The target is [Ribosomal protein bS18]-alanine N-acetyltransferase from Fastidiosibacteraceae.

Target sequence: MTINIRLAQTKDVPALIEIENALFNGDKLSKAQFYYHIRSLKNELFVAYEHHEITGYILLFIHRHSARIYSLAVSPNHQGKGIACELMMHTIHHLGANIRNVFLEVNTNNLKAIHLYQKLGFGVSKTIHNYYDNGDSAYRMKKALTQT

Starting minibinder sequence: MTLRSVTLEAIPDGGLYYARVEFETDEESYELETDRFEKPTSRDDIGQILLDERIRLSNGDIAYVEIFHRSYNHVEAIVEIDDGEAIHAFAEIR

Co-folded model of the target and the binder:
């Protein structure tokens, strides 16, 4: 077990850009935005790493009692190793006690991701039409964290 | 106070947009508007906060209101009163 997860640091930005370039064709988070998210008190950006190589990241936006997974990416060279699942479990486990719900959106056609999220306790709460730039729909999925 | 409903509109205005959120409690209703914004053109614009306000209601409760870019084609509002359950509303940027 060599996969570790920590908060992103500014030194990680070149590797995060490489992951973005490898996964996304023209709709990528910029260098400036990665620096912004690393410095933000409202966002949490975690990286997965293995022997000093950044293998994936997860970006969450925090809104009082809700967290929203905005971006989750795994380097193509490290896919199929459960890194996305570990990133999600780690970050959800370390959310503040005041967080009651976690949300995400996923393309309705991305059955593999939907099944992963369902296994992690997310359920579909809404369909949002025309969500993506190409007009595809998204499911909003929700996981409740606190039983108070 | 109990949050009953949240409605959100994205309103075109001279090549730009603004968003209007209305929320209703069991006793009162409130309306807030963002400044003008452009429709997102890149992932960097997604998640950008357009409004982040705290409103003291007549009974002293605090309503928390946020509006942000949810996707290229949507804004989202989240409204929550004190520690009550939040209501999420979506509006398409036509």
């Amino acid at each position: 077990m060599t996969i570790n997860i920590r908060l992103a640091q500014t030194k990680d930005v070149p590797a995060l850009i490489e992951i973005e370039n490898a996964l996304f064709n023209g709709d990528k988070l910029s260098k400036a935005q990665f620096y912004y998210h690393i410095r933000s008190l409202k966002n949490e950006l975690f990286v997965a790493y293995e022997h000093h190589e950044i293998t994936g990241y997860i970006l969450l936006f925090i809104h009082r009692h809700s967290a929203r997974i905005y971006s989750l990416a795994v380097s193509p060279n490290h896919q199929g190793k459960g890194i996305a699942c570990e990133l999600m479990m780690h970050t959800i486990h370390h959310l503040g006690a005041n967080i009651r719900n976690v949300f995400l959106e996923v393309n309705t056609n991305n059955l593999k991701a939907i099944h992963l999220y369902q296994k992690l306790g997310f359920g579909v709460s809404k369909t949002i039409h025309n969500y993506y730039d190409n007009g595809d729909s998204a499911y909003r999925m929700k996981k409740a964290l606190t039983q108070t | 106070m109990t949050l009953r409903s949240v409605t959100l509109e994205a309103i075109p205005d001279g090549g730009l947009y603004y968003a209007r959120v209305e929320f209703e409690t069991d006793e009162e209703s409130y309306e807030l508007e963002t400044d003008r914004f452009e429709k997102p053109t890149s992932r960097d614009d997604i998640g950008q906060i357009l409004l982040d306000e705290r409103i003291r209601l007549s009974n002293g409760d605090i309503a928390y209101v946020e509006i942000f870019h949810r996707s290229y084609n949507h804004v989202e509002a989240i409204v929550e009163i004190d520690d009550g359950e939040a209501i999420h509303a979506f509006a398409e940027i036509r």

All the structures and binding effects described here are computed predictions, and none has been measured.

The first mutant carries E80R, in strand 6 of the binder. E80 rests against the target's R64, forms a salt bridge with it and hydrogen bonds to neighbouring H65. With E80R introduced, predicted affinity falls, and the mutant cannot be placed reliably on the target. A plausible cause is repulsion between the new arginine and R64. The starting design remains the template, the best design so far on which each new mutant is built.

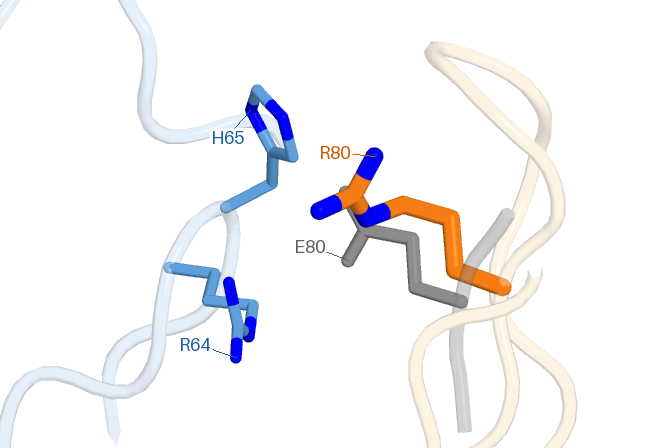
E80R beside target R64 and H65, with the old side chain in gray, the new one in orange and target residues in blue. Only one of the repeated predictions is pictured each time, with dashes for its possible hydrogen bonds; the text follows the consensus of the predictions, so the two can differ.

Y72N changes a binder loop tyrosine that hydrogen bonds to the target's D27 and lies against both D27 and D133. The substitution likely leaves complex formation unaffected in the model, and it is not kept. Asparagine gives up D27 but touches D133 and hydrogen bonds to it, so one neutral polar contact seems to stand in for another.

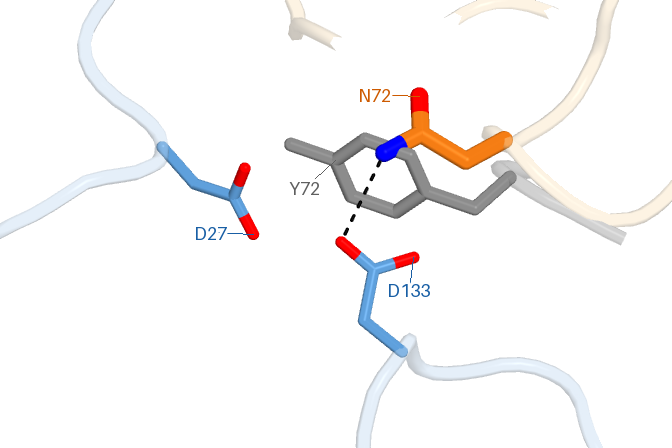
Y72N with target D27 and D133.

R43E reverses a charge in another binder loop. R43 forms a salt bridge with target E20, lies against target F24, D27 and L29, and makes backbone hydrogen bonds with target D27 and Y70, plus a hydrogen bond to target S71. Predicted binding deteriorates relative to the template. No dependable bound structure emerges, though an acid would probably be unwelcome near E20 and D27.

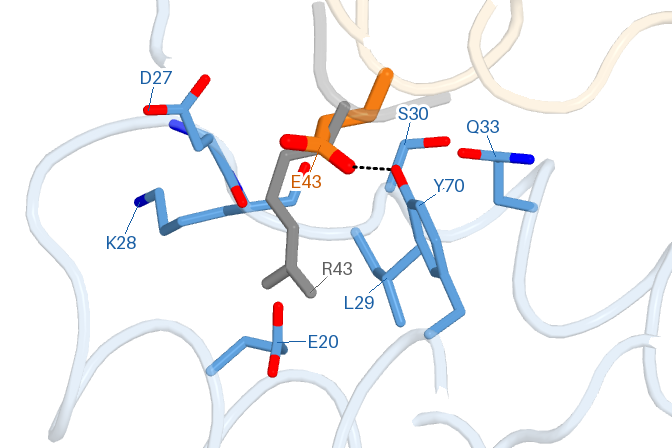
R43E among target E20, D27, K28, L29, S30, Q33 and Y70.

R43I replaces the same arginine, the partner of target E20, with a branched hydrophobic residue. This mutant is predicted to bind less tightly than the template, and its position on the target is uncertain. Isoleucine adds no negative charge, which suggests that losing the arginine's interactions is costly in itself.

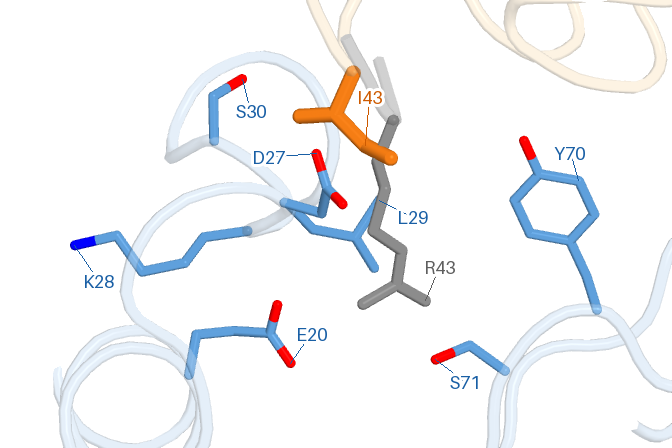
R43I among target E20, D27, K28, L29, S30, Y70 and S71.

Y72K returns to the binder tyrosine that sits against target D27 and D133. With lysine introduced, the computed affinity rises. K72 forms salt bridges with both aspartates and still leans on D133. A positive charge appears to suit this acidic pair better than the neutral hydrogen bonds of tyrosine or asparagine. The Y72K mutant becomes the template.

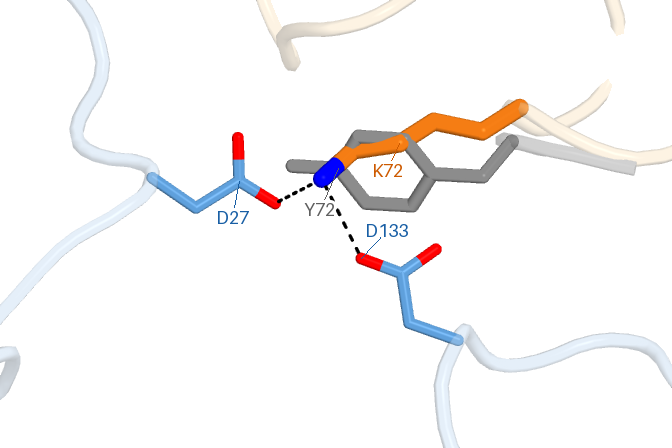
Y72K with target D27 and D133.

F90W enlarges an aromatic residue in binder strand 7, where phenylalanine lies against target K126, I128 and R140. The substitution is expected to disfavor complex formation and is dropped. Tryptophan touches the same residues, while the binder's E92 loses contact with target N130. The larger ring may fit less comfortably, but the contacts do not clearly explain the result.

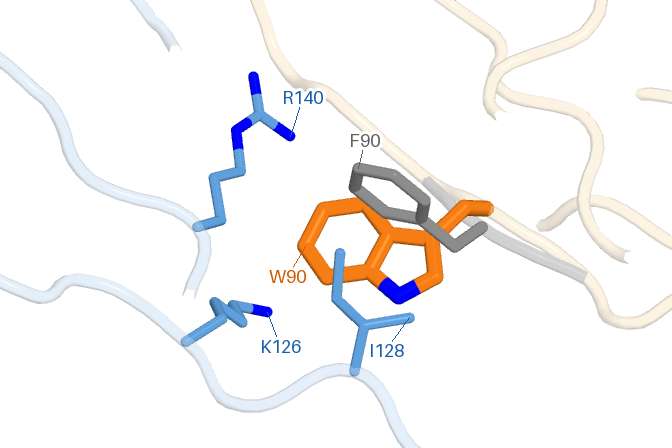
F90W with target K126, I128 and R140.

H74Y alters binder strand 6, where histidine touches target I128 and hydrogen bonds to the backbone of target H129. Modelled binding holds steady, so the template keeps histidine. Tyrosine preserves both interactions and also reaches target Y131. Elsewhere, binder E80 settles against target H65, and binder E92 parts from target N130. Either ring seems able to do the job here.

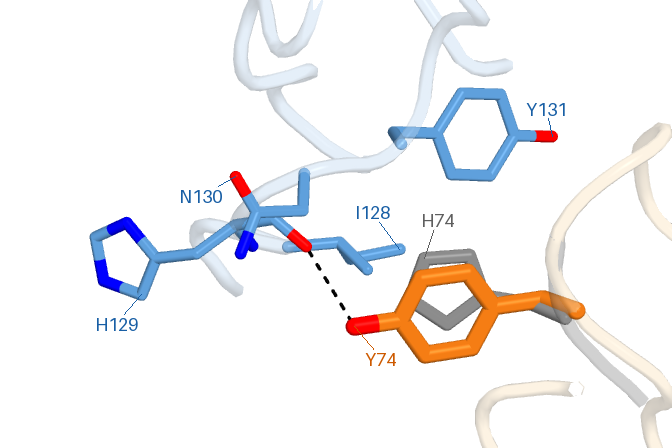
H74Y with target I128, H129, N130 and Y131.

R43H puts histidine in place of the binder loop arginine, which in this template still pairs with target E20 and contacts target D27, L29, Y70 and S71. The mutant is predicted to bind less tightly than the template, and the model settles on no trustworthy arrangement. Histidine is shorter and mostly neutral, so like glutamate and isoleucine it probably lacks the reach and positive charge that suit this site.

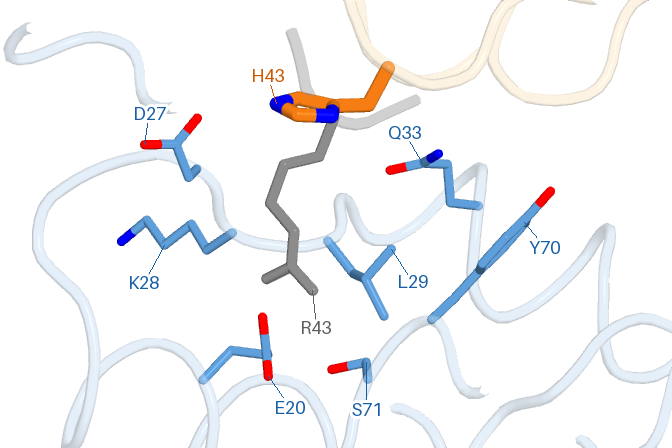
R43H among target E20, D27, K28, L29, Q33, Y70 and S71.

K72A trims the binder lysine that bridges target D27 and D133 down to a methyl group. With alanine in place, predicted affinity drops. A72 only grazes D133, and both salt bridges are gone. Contacts also shift at binder R43, D44 and R70, but the simplest reading is that the charge at position 72 matters. Lysine stays.

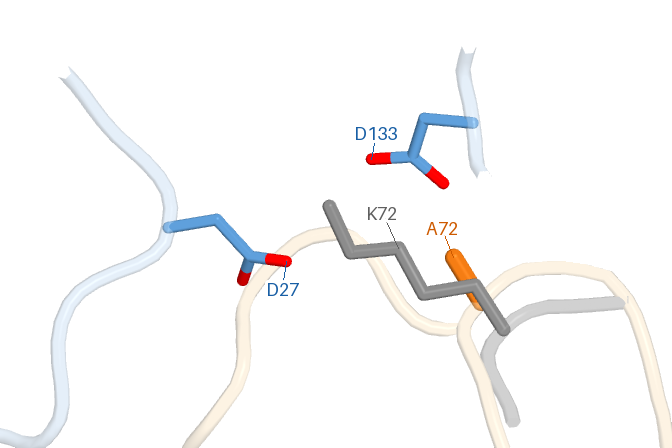
K72A with target D27 and D133.

N73S changes the next residue in that binder loop, an asparagine that hydrogen bonds to the target backbone at N130 and Y132. The prediction is that complex formation is essentially unaffected, and the substitution is not carried forward. Serine bonds to the backbone at N130 and Y131 instead, while hydrogen bonds from binder R70 to target Y131 and from binder E92 to target N130 disappear. A small polar side chain is apparently enough here.

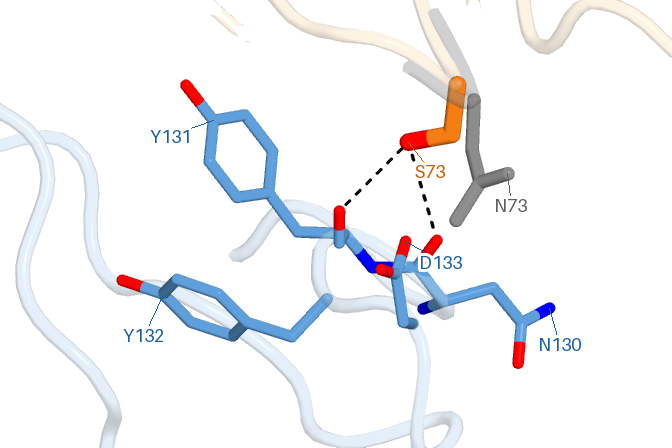
N73S with target N130, Y131, Y132 and D133.

D82G removes the side chain of a binder loop residue that makes a backbone hydrogen bond to target R64. Computed binding stays level with the template, which is left as it is. Glycine keeps that bond, probably explaining the tolerance, since a main-chain interaction needs no side chain. Binder E66 also gains a salt bridge with target K42, and binder E92 loses its contact with target N130.

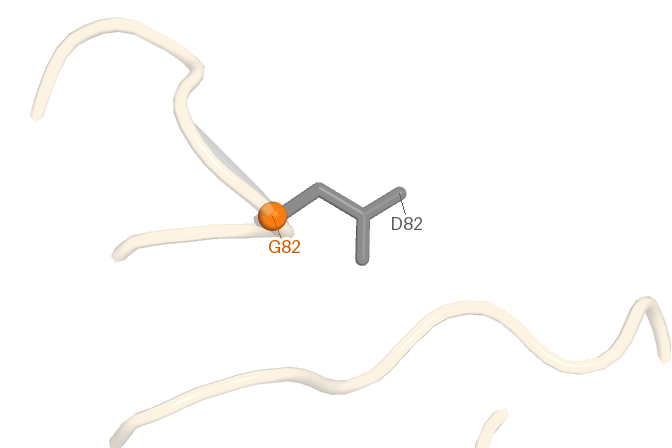
D82G, with no target residue close enough to be drawn.

E80S shortens the strand 6 glutamate that pairs with target R64 and hydrogen bonds to target H65. This mutant is expected to bind about as tightly as the template and is not adopted. Serine hydrogen bonds to R64, and binder E92 again slips away from target N130. The salt bridge thus looks dispensable, and the setback with E80R more likely comes from adding a large positive side chain than from removing the acid.

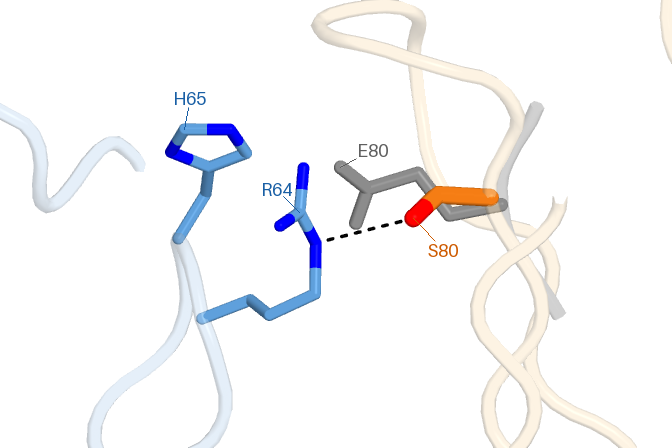
E80S with target R64 and H65.

R70N sits in binder strand 5. The arginine forms a salt bridge with target E105, makes backbone hydrogen bonds with target R68 and Y131, and presses against R68 and E105, with its charge close to target R68 and R140. With R70N introduced, predicted affinity rises sharply. Asparagine keeps the backbone bond to R68, hydrogen bonds to E105 and Y131, and rests on Y131. Relief from repulsion by the target's arginines probably outweighs the lost salt bridge, even though binder E76 now lies near the similarly charged E105. This mutant, which also carries Y72K, becomes the template.

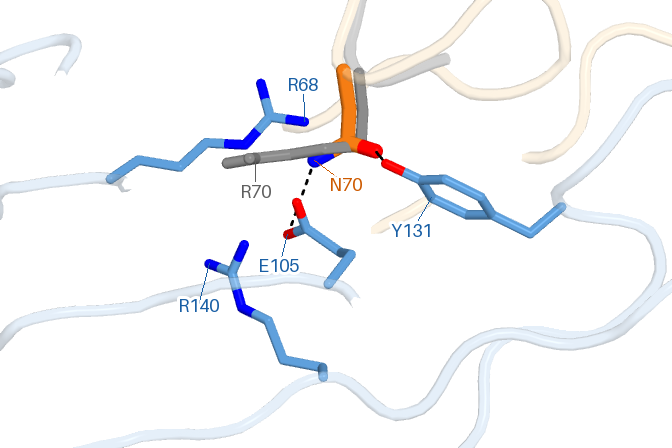
R70N with target R68, E105, Y131 and R140.

T2I changes a loop threonine near the binder's N terminus that has no lasting contact with the target. The substitution likely makes no difference to modelled complex formation and is not kept. Isoleucine finds no steady partner either, as one would expect of a position outside the interface.

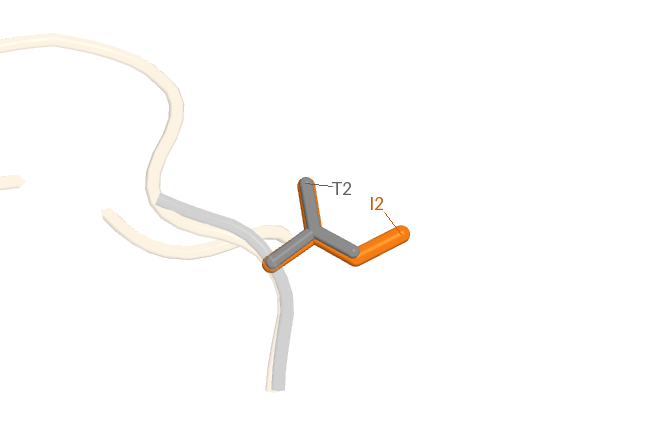
T2I, with no target residue near enough to be drawn.

Y64W enlarges the binder's strand 5 tyrosine, which lies against target R64. Predicted binding holds steady, and the template keeps tyrosine. Tryptophan touches target H63 as well as R64, but the smaller ring seems to supply the useful contact already.

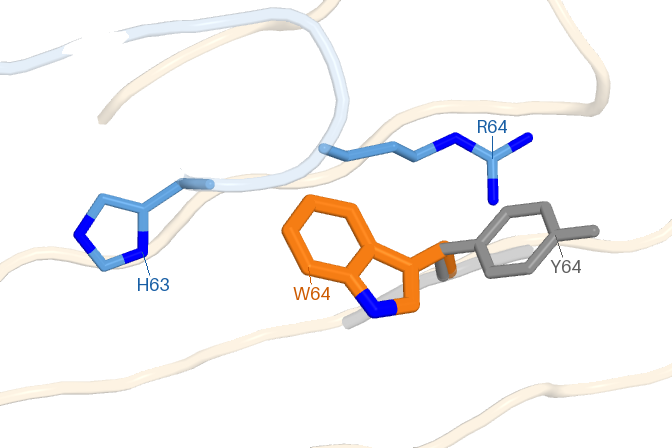
Y64W with target H63 and R64.

The best design overall carries Y72K and R70N. It is predicted to bind far better than the starting design, and its interface is modelled with confidence.

Final sequence: MTLRSVTLEAIPDGGLYYARVEFETDEESYELETDRFEKPTSRDDIGQILLDERIRLSNGDIAYVEIFHNSKNHVEAIVEIDDGEAIHAFAEIR

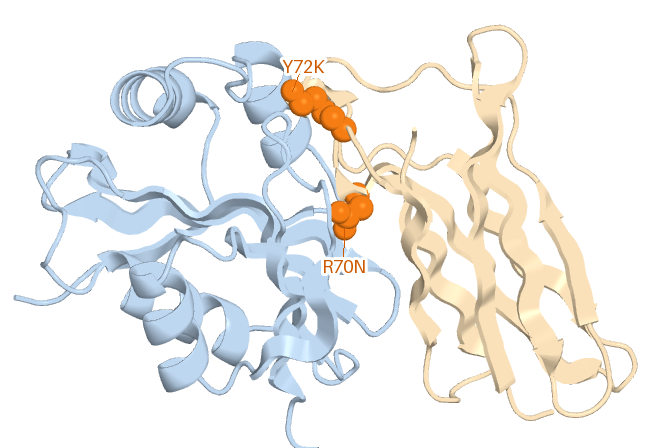
The whole final complex, with the target in pale blue, the binder in pale orange and the side chains changed by Y72K and R70N as orange spheres.

For this target, the predictions favor a binder whose charges suit their whole neighbourhood. Binder position 70 does much better with neutral, hydrogen-bonding asparagine than with arginine, probably because target E105 has R68 and R140 close by. Position 72 favors lysine, which pairs with target D27 and D133. Position 43 favors arginine over the acidic, hydrophobic and histidine replacements tried, although in the final model its contacts narrow to target D27.

Around these, the predictions favor phenylalanine over tryptophan at binder position 90, against target K126, I128 and R140. They accept either ring tried at 64 and 74, a small polar residue at 73, glutamate or serine at 80, and even glycine at 82, where the backbone makes the contact. The things to avoid, by these predictions, are removing the positive charges at 43 and 72, adding bulk at 90, and placing arginine at 70 or 80, where it would face the target's own arginines.